Client: My target is a VapC toxin family PIN domain ribonuclease from Anaerolineae. The site mixes arginines and aspartates with exposed hydrophobic side chains. How can a nanobody cover the greasy parts while accommodating the charges?

The target is: MAILVDSSFLYSLMDKSDSNGQLARDFVGTNREPFIVPGVTLFEVTHVLRHRIGQHAVTSFLRLILELQIPLEPILISDAAQALTIMEQYPDARLDFVDCCIMALSERLNVTQICTFDRRDFMIFRPSHCDYLELLP

The starting nanobody is: EVQLVESGGGLVQTGDSLRLSCAASGSDFEIIVMAWFRQAPGKQRELVARVITSGDTLYADFAKVRFTISRDTAKQTVYLQMSSLRPEDTAVYYCAVAEGNIQYWGQGTQVTVSS

Backbone model:
């Protein structure tokens, strides 16, 4: 079964000094399930990498994605509509839109595992396709 | 910085009930989600249940029937009522709060279920 990844996980893979970096790299080294990268996370990851590390980290990240041909899953209009619905179900939580897009993707793709270090929004969400999303590592 | 203090653990027999409590203090943000995790010796920490401010709950499969999570938002306290305890429930139980990229943990409370 595939695993969706978010920006926090991807960032930690690329930053040697990140406190979650070793945990992320260890998980990738032992995991046998395919990863899916939500397309919307590319904008977040490249922005953060540029600001915190530099342009070379951005190009290295993109080269890795392209060379490994890691599946990029675009957000469909139906995913955006579902993300809005999720945001409205938890108005006080002020859920992040990109997180809700990933939640919508998990339902559409029937994926139950998310690689993330920003766990709050995913812990709040009640998925419709499983009992709860498993947050890895 | 958020501080979480668990209590209520102990040694019990198979079939017993136990109620865990966790009080949160020192938060400068609204705590939306509170959770219980557990970790048995040699195993990875796993979700038991979480509750949000609306009262909505989620449970891991092993906990759905036998455990009940609840919270008192005014006291910033989360509870875990455990019933029909089994030896496989033996673990350190941890209270958790998440905000952004930070997961706050308590020190843990030991629950030991003898056969």
């Amino acid at each position: 079964m595939a695993i969706l990844v978010d920006s926090s996980f991807l960032y930690s893979l690329m930053d040697k000094s990140d406190s979650n970096g070793q945990l992320a790299r260890d998980f990738v080294g032992t995991n046998r399930e395919p990863f899916i990268v939500p397309g919307v996370t590319l904008f977040e990851v490249t922005h953060v990498l540029r600001h915190r590390i530099g342009q070379h980290a951005v190009t290295s990240f993109l080269r890795l994605i392209l060379e490994l041909q890691i599946p990029l899953e675009p957000i469909l209009i139906s995913d955006a509509a579902q993300a809005l619905t999720i945001m409205e179900q938890y108005p006080d939580a002020r859920l992040d839109f990109v997180d809700c897009c990933i939640m919508a993707l998990s339902e559409r793709l029937n994926v139950t595992q998310i690689c993330t270090f920003d766990r709050r929004d995913f812990m709040i969400f009640r998925p419709s396709h499983c009992d709860y999303l498993e947050l890895l590592p | 910085e958020v501080q979480l203090v668990e209590s209520g653990g102990g040694l019990v027999q198979t079939g017993d009930s136990l109620r865990l409590s966790c009080a949160a203090s020192g938060s400068d943000f609204e705590i939306i989600v509170m959770a219980w995790f557990r970790q048995a010796p040699g195993k990875q920490r796993e979700l038991v249940a979480r509750v949000i401010t609306s009262g909505d709950t989620l449970y891991a499969d092993f906990a759905k029937v036998r455990f009940t999570i609840s919270r008192d938002t005014a006291k910033q306290t989360v509870y875990l009522q455990m019933s029909s305890l089994r030896p496989e429930d033996t673990a350190v139980y941890y209270c958790a709060v998440a905000e952004g990229n930070i997961q706050y943990w308590g020190q843990g409370t030991q629950v030991t279920v003898s056969s």

Consultant: It has to match both shape and charge, because burying a charged group without a partner is costly. The structures and binding effects here are computed, not measured, and may be mistaken. All edits are to the binder, and numbering is sequential along each chain rather than by an antibody scheme.

Client: Give me a verdict on alanine 98 to aspartate with glutamine 103 to tyrosine: tighter, looser or the same?

Consultant: Much looser, by prediction. In the starting binder's CDR3 loop, Ala98 rests against target Arg120 and Gln103 against target Arg119. An aspartate near arginine sounds attractive, but this candidate has no reliable bound arrangement to show what goes amiss. The starting design stays.

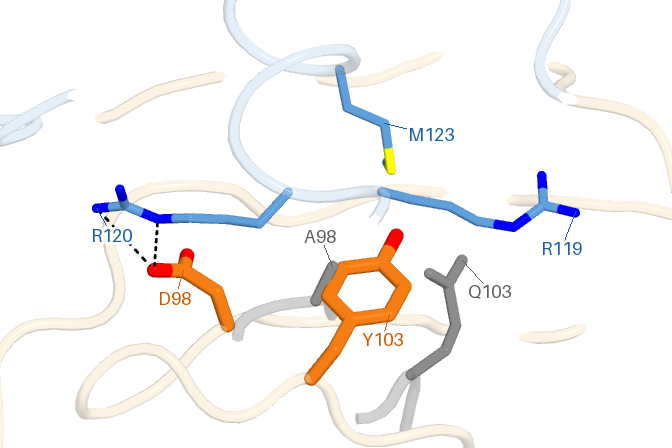
Alanine 98 to aspartate and glutamine 103 to tyrosine near target Arg119 and Arg120, with old side chains gray, new ones orange and target residues blue. In every panel, a dashed line is a polar contact in that particular model; the text counts only contacts that most of the models share.

Client: What do isoleucine 52 to leucine and aspartate 56 to phenylalanine do to the interaction?

Consultant: They are predicted to loosen it greatly, so neither is kept. In CDR2, Ile52 contacts target Tyr90 and Ile124, while Asp56 forms a salt bridge with target Arg126. Phenylalanine cannot supply that charge, which may be why the candidate finds no convincing placement.

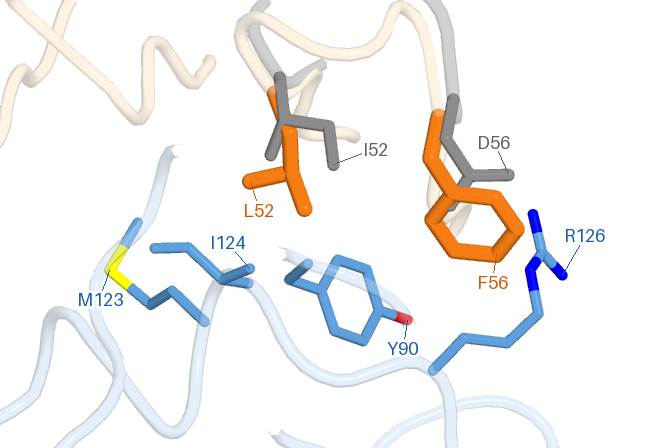
Isoleucine 52 to leucine and aspartate 56 to phenylalanine, overlaid on the earlier pose beside target Tyr90, Ile124 and Arg126.

Client: Do isoleucine 52 to leucine, glutamate 99 to aspartate and asparagine 101 to serine affect binding at all?

Consultant: Yes, predicted binding weakens sharply, and the set is dropped. Leu52 keeps the old packing partners. Position 99 trades its salt bridge with target Arg120 for a backbone hydrogen bond, and position 101 loses its backbone hydrogen bond to target Asp118. Those polar losses may outweigh the new packing by binder Phe37.

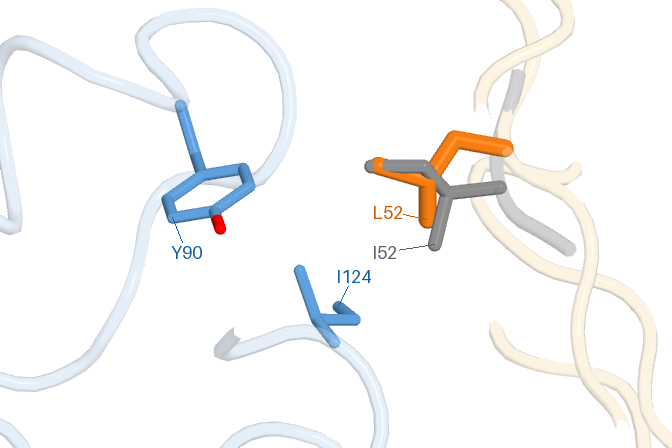
Isoleucine 52 to leucine beside target Tyr90 and Ile124.

Client: Tighter, looser or the same for leucine 58 to arginine with alanine 98 to tryptophan?

Consultant: Far looser in the model, so the start remains the best design so far. Binder Leu58 lies against target Arg126 and Tyr132, where another arginine could be repelled, and tryptophan could crowd target Arg120. Without a dependable complex, both explanations are guesses.

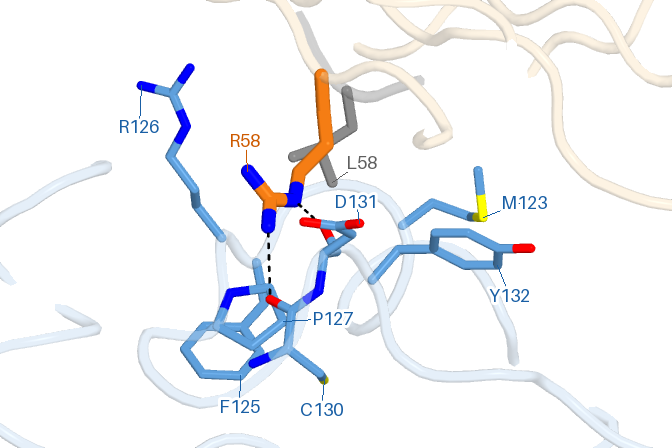
Leucine 58 to arginine near target Arg126, Asp131 and Tyr132.

Client: Tell me what isoleucine 52 to methionine and aspartate 56 to alanine do.

Consultant: They loosen the modelled interaction severely and are discarded. No clear binding geometry emerges. Alanine removes the charge that pairs with target Arg126, while flexible methionine may fit less snugly against target Tyr90 and Ile124.

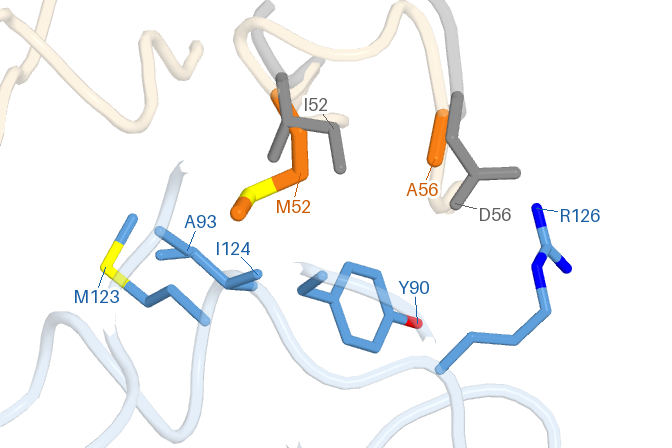
Isoleucine 52 to methionine and aspartate 56 to alanine, overlaid on the earlier pose near target Tyr90, Ile124 and Arg126.

Client: Does isoleucine 102 to arginine with glutamine 103 to glutamate change anything?

Consultant: Yes, it strengthens predicted binding, giving a new best design so far. Where Gln103 leans on target Arg119, Glu103 hydrogen-bonds to the backbone of target Arg119 and Arg120. Carboxylates are good acceptors for backbone NH groups. Arg102 only grazes target Arg120, replacing a residue with no steady contact, so glutamate looks the likelier contributor, though the edits are not separated.

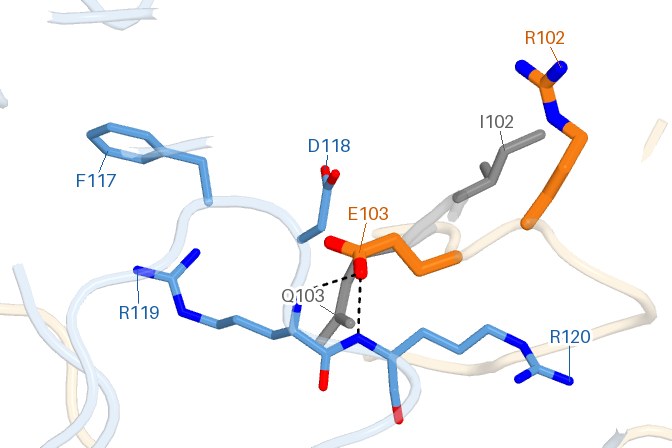
Glutamine 103 to glutamate and isoleucine 102 to arginine near target Arg119 and Arg120, with the old binder overlaid on the new pose.

Client: Building on that, what is the verdict on aspartate 56 to glutamine with glycine 100 to glutamate?

Consultant: Looser, as computed, so neither carries forward. Gly100 makes a backbone hydrogen bond to target Arg120, whereas Glu100 forms a salt bridge with target Arg94. Neutral Gln56 gives up the bridge to target Arg126 and merely brushes it. The new ion pair apparently does not repay the losses.

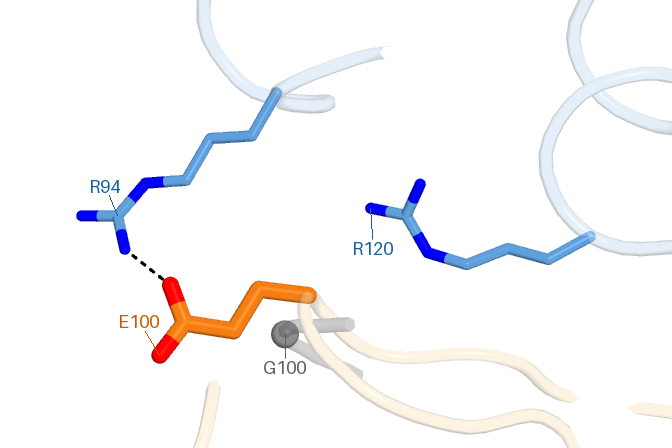
Glycine 100 to glutamate with target Arg94 and Arg120.

Client: What happens with aspartate 56 to tyrosine, leucine 58 to valine and glycine 100 to proline?

Consultant: The predicted interaction becomes much looser, and the candidate is set aside with no trustworthy fit. Tyrosine removes the charge facing target Arg126, valine shortens a side chain lying against it, and proline restricts a backbone that bonds to target Arg120. Any of these could matter.

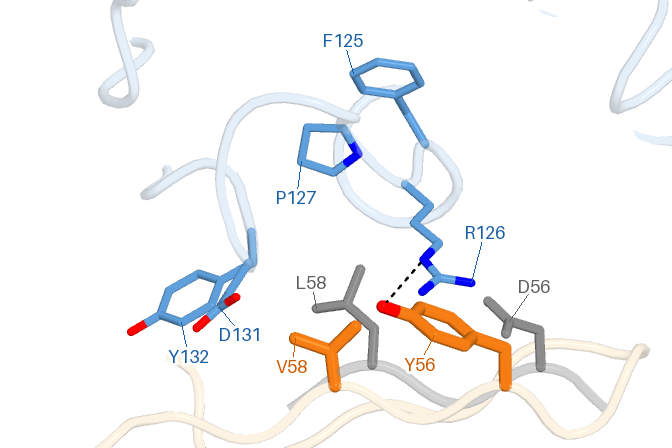
Leucine 58 to valine and aspartate 56 to tyrosine near target Arg126 and Tyr132.

Client: Is there any effect from glutamate 30 to aspartate, isoleucine 32 to leucine and arginine 102 to proline?

Consultant: Yes, binding is expected to be far weaker, so the set is rejected. Position 30 no longer sits near the like charge of target Asp92, but Leu32 loses target Ile124 while keeping Ala93, and Pro102 loses a light touch on target Arg120. These small changes hardly explain the drop; proline may distort CDR3.

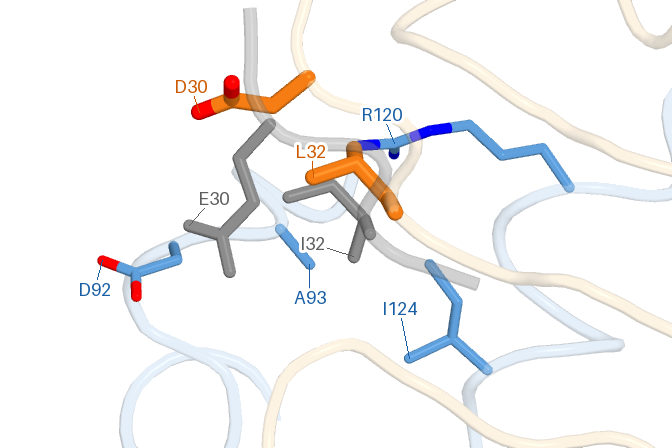
Isoleucine 32 to leucine and glutamate 30 to aspartate near target Asp92, Ala93 and Ile124.

Client: Your verdict on arginine 50 to leucine, aspartate 56 to asparagine and tyrosine 59 to glycine?

Consultant: Much looser in prediction, with no settled complex, and none is kept. Binder Arg50 hydrogen-bonds to the backbone of target Met123 and Ile124, which leucine's side chain cannot do. Asparagine lacks the charge for target Arg126. Tyr59 only skims target Tyr132, but glycine there might destabilize the nanobody.

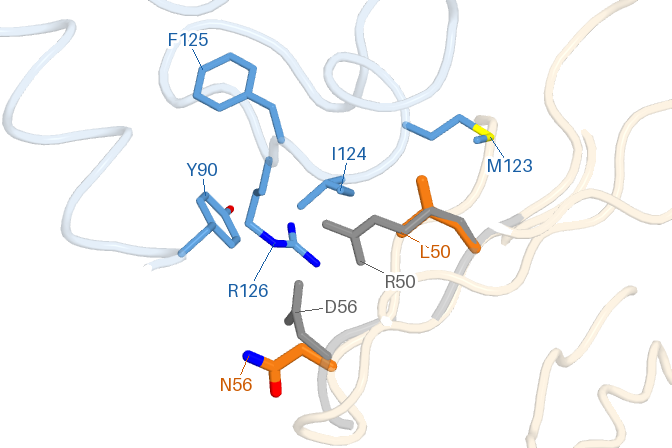
Arginine 50 to leucine and aspartate 56 to asparagine, overlaid on the earlier pose beside target Met123, Ile124 and Arg126.

Client: What do isoleucine 32 to leucine and glutamate 99 to aspartate do together?

Consultant: They tighten the predicted interaction, and both join the best design so far. Glu99 has no steady contact by this stage, whereas Asp99 makes a backbone hydrogen bond to target Arg120. Leu32 again keeps target Ala93 and loses Ile124, while binder Val33 regains target Met123. Each edit also appears in an earlier losing candidate, so context seems to matter.

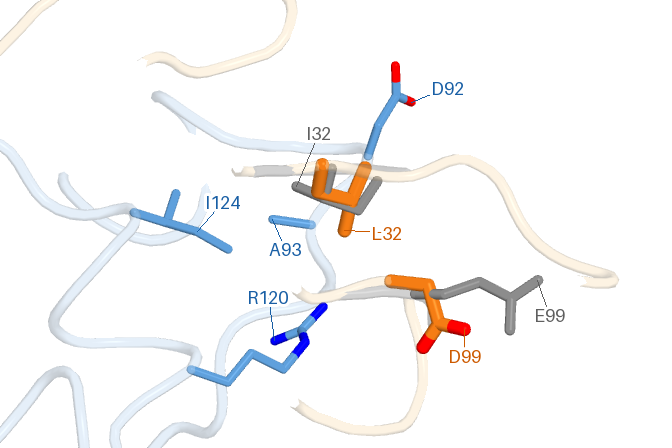
Isoleucine 32 to leucine and glutamate 99 to aspartate near target Ala93, Arg120 and Ile124.

Client: Do alanine 98 to valine, asparagine 101 to serine and glutamate 103 to leucine make a difference?

Consultant: Yes, they greatly weaken computed binding and are dropped. Leucine cannot reproduce Glu103's hydrogen bonds to the target backbone, and valine adds bulk against target Arg120, which Asn101 scarcely reaches. The candidate cannot be placed reliably, so the cause remains uncertain.

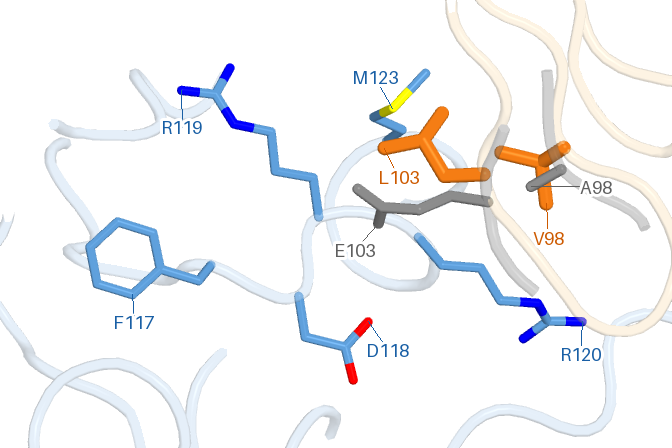
Glutamate 103 to leucine and alanine 98 to valine near target Asp118, Arg119 and Arg120.

Client: Tighter, looser or unchanged with aspartate 56 to threonine and glycine 100 to proline?

Consultant: Far looser, the prediction says, so neither stays. No credible complex forms. Threonine cannot make the salt bridge to target Arg126. Binder Gly100 now has a backbone hydrogen bond to target Arg94, which rigid proline, lacking an NH, might disrupt.

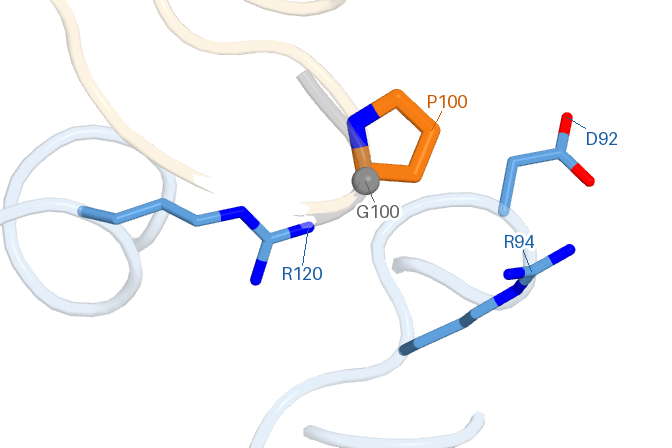
Glycine 100 to proline near target Asp92, Arg94 and Arg120.

Client: How does the interaction respond to phenylalanine 29 to serine, isoleucine 52 to leucine and alanine 98 to glycine?

Consultant: It is predicted to tighten, and all three are kept. Position 29 has no steady target contact either way. Leu52 retains target Ile124 but loses Tyr90, and Gly98 nearly lets go of target Arg120. Elsewhere, binder Glu103 gains packing against target Asp118, and binder Glu30 is no longer close to target Asp92. The edited residues' contacts do not explain the gain; the loops may settle differently.

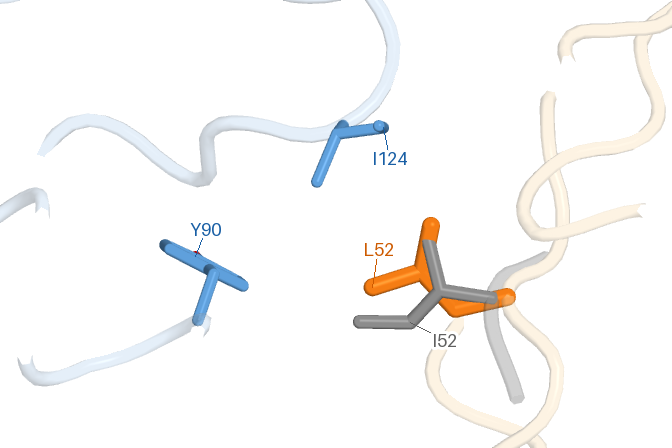
Isoleucine 52 to leucine with target Tyr90 and Ile124.

Client: Do aspartate 56 to tryptophan, leucine 58 to aspartate and glutamate 103 to histidine do anything to binding?

Consultant: Yes, they weaken it drastically in the model and are not adopted. They remove Asp56's charge and Leu58's hydrophobic surface at target Arg126, along with the carboxylate that now also forms a salt bridge with target Arg119. Disturbing both regions plausibly explains why no dependable arrangement appears.

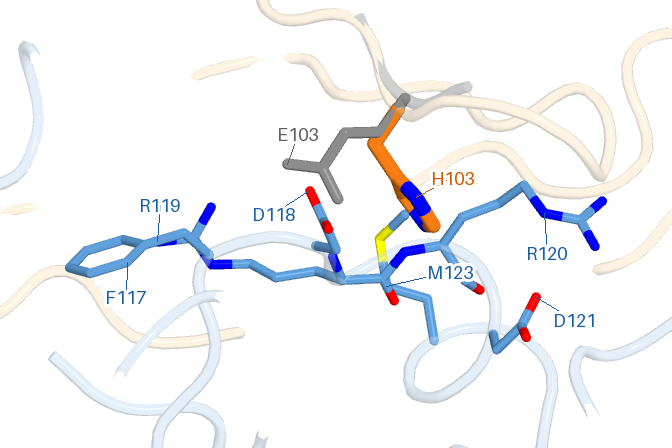
Glutamate 103 to histidine, overlaid on the earlier pose near target Asp118, Arg119 and Arg120.

Client: Which design is best overall?

Consultant: The one carrying Ser29, Leu32, Leu52, Gly98, Asp99, Arg102 and Glu103. It is predicted to bind far better than the start, with a confidently modelled interface.

Its sequence is: EVQLVESGGGLVQTGDSLRLSCAASGSDSEILVMAWFRQAPGKQRELVARVLTSGDTLYADFAKVRFTISRDTAKQTVYLQMSSLRPEDTAVYYCAVGDGNREYWGQGTQVTVSS

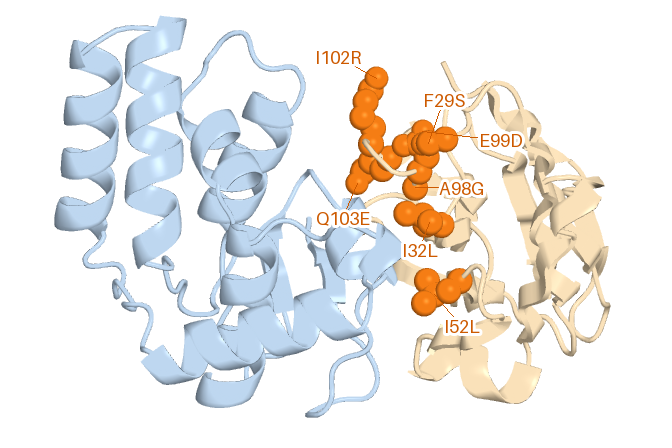
The final complex, with the target pale blue, the binder pale orange and side chains that differ from the start as orange spheres.

Client: So what does this target want from a binder?

Consultant: The predictions favor well-placed carboxylates: Asp56 facing target Arg126, and Glu103 at target Arg119 and the adjoining backbone. They retain Arg50 as a donor to the backbone of target Met123 and Ile124, and backbone hydrogen bonds from binder Thr57, Asp99 and Gly100 to target Arg126, Arg120 and Arg94, respectively.

Around these, they favor hydrophobic cover: Leu32 on target Ala93; Val33, Phe37 and Leu52 over the target's Met123 and Ile124 patch; Leu47 and Ala60 on target Tyr132; and Leu58 along target Arg126.

They disfavor candidates that replace Asp56, Leu58 or Glu103, enlarge position 98, or put proline at 100 or 102. Every candidate combines edits, so these are patterns rather than isolated effects, but they point to acidic anchors, close hydrophobic packing and small residues at 98 and 100.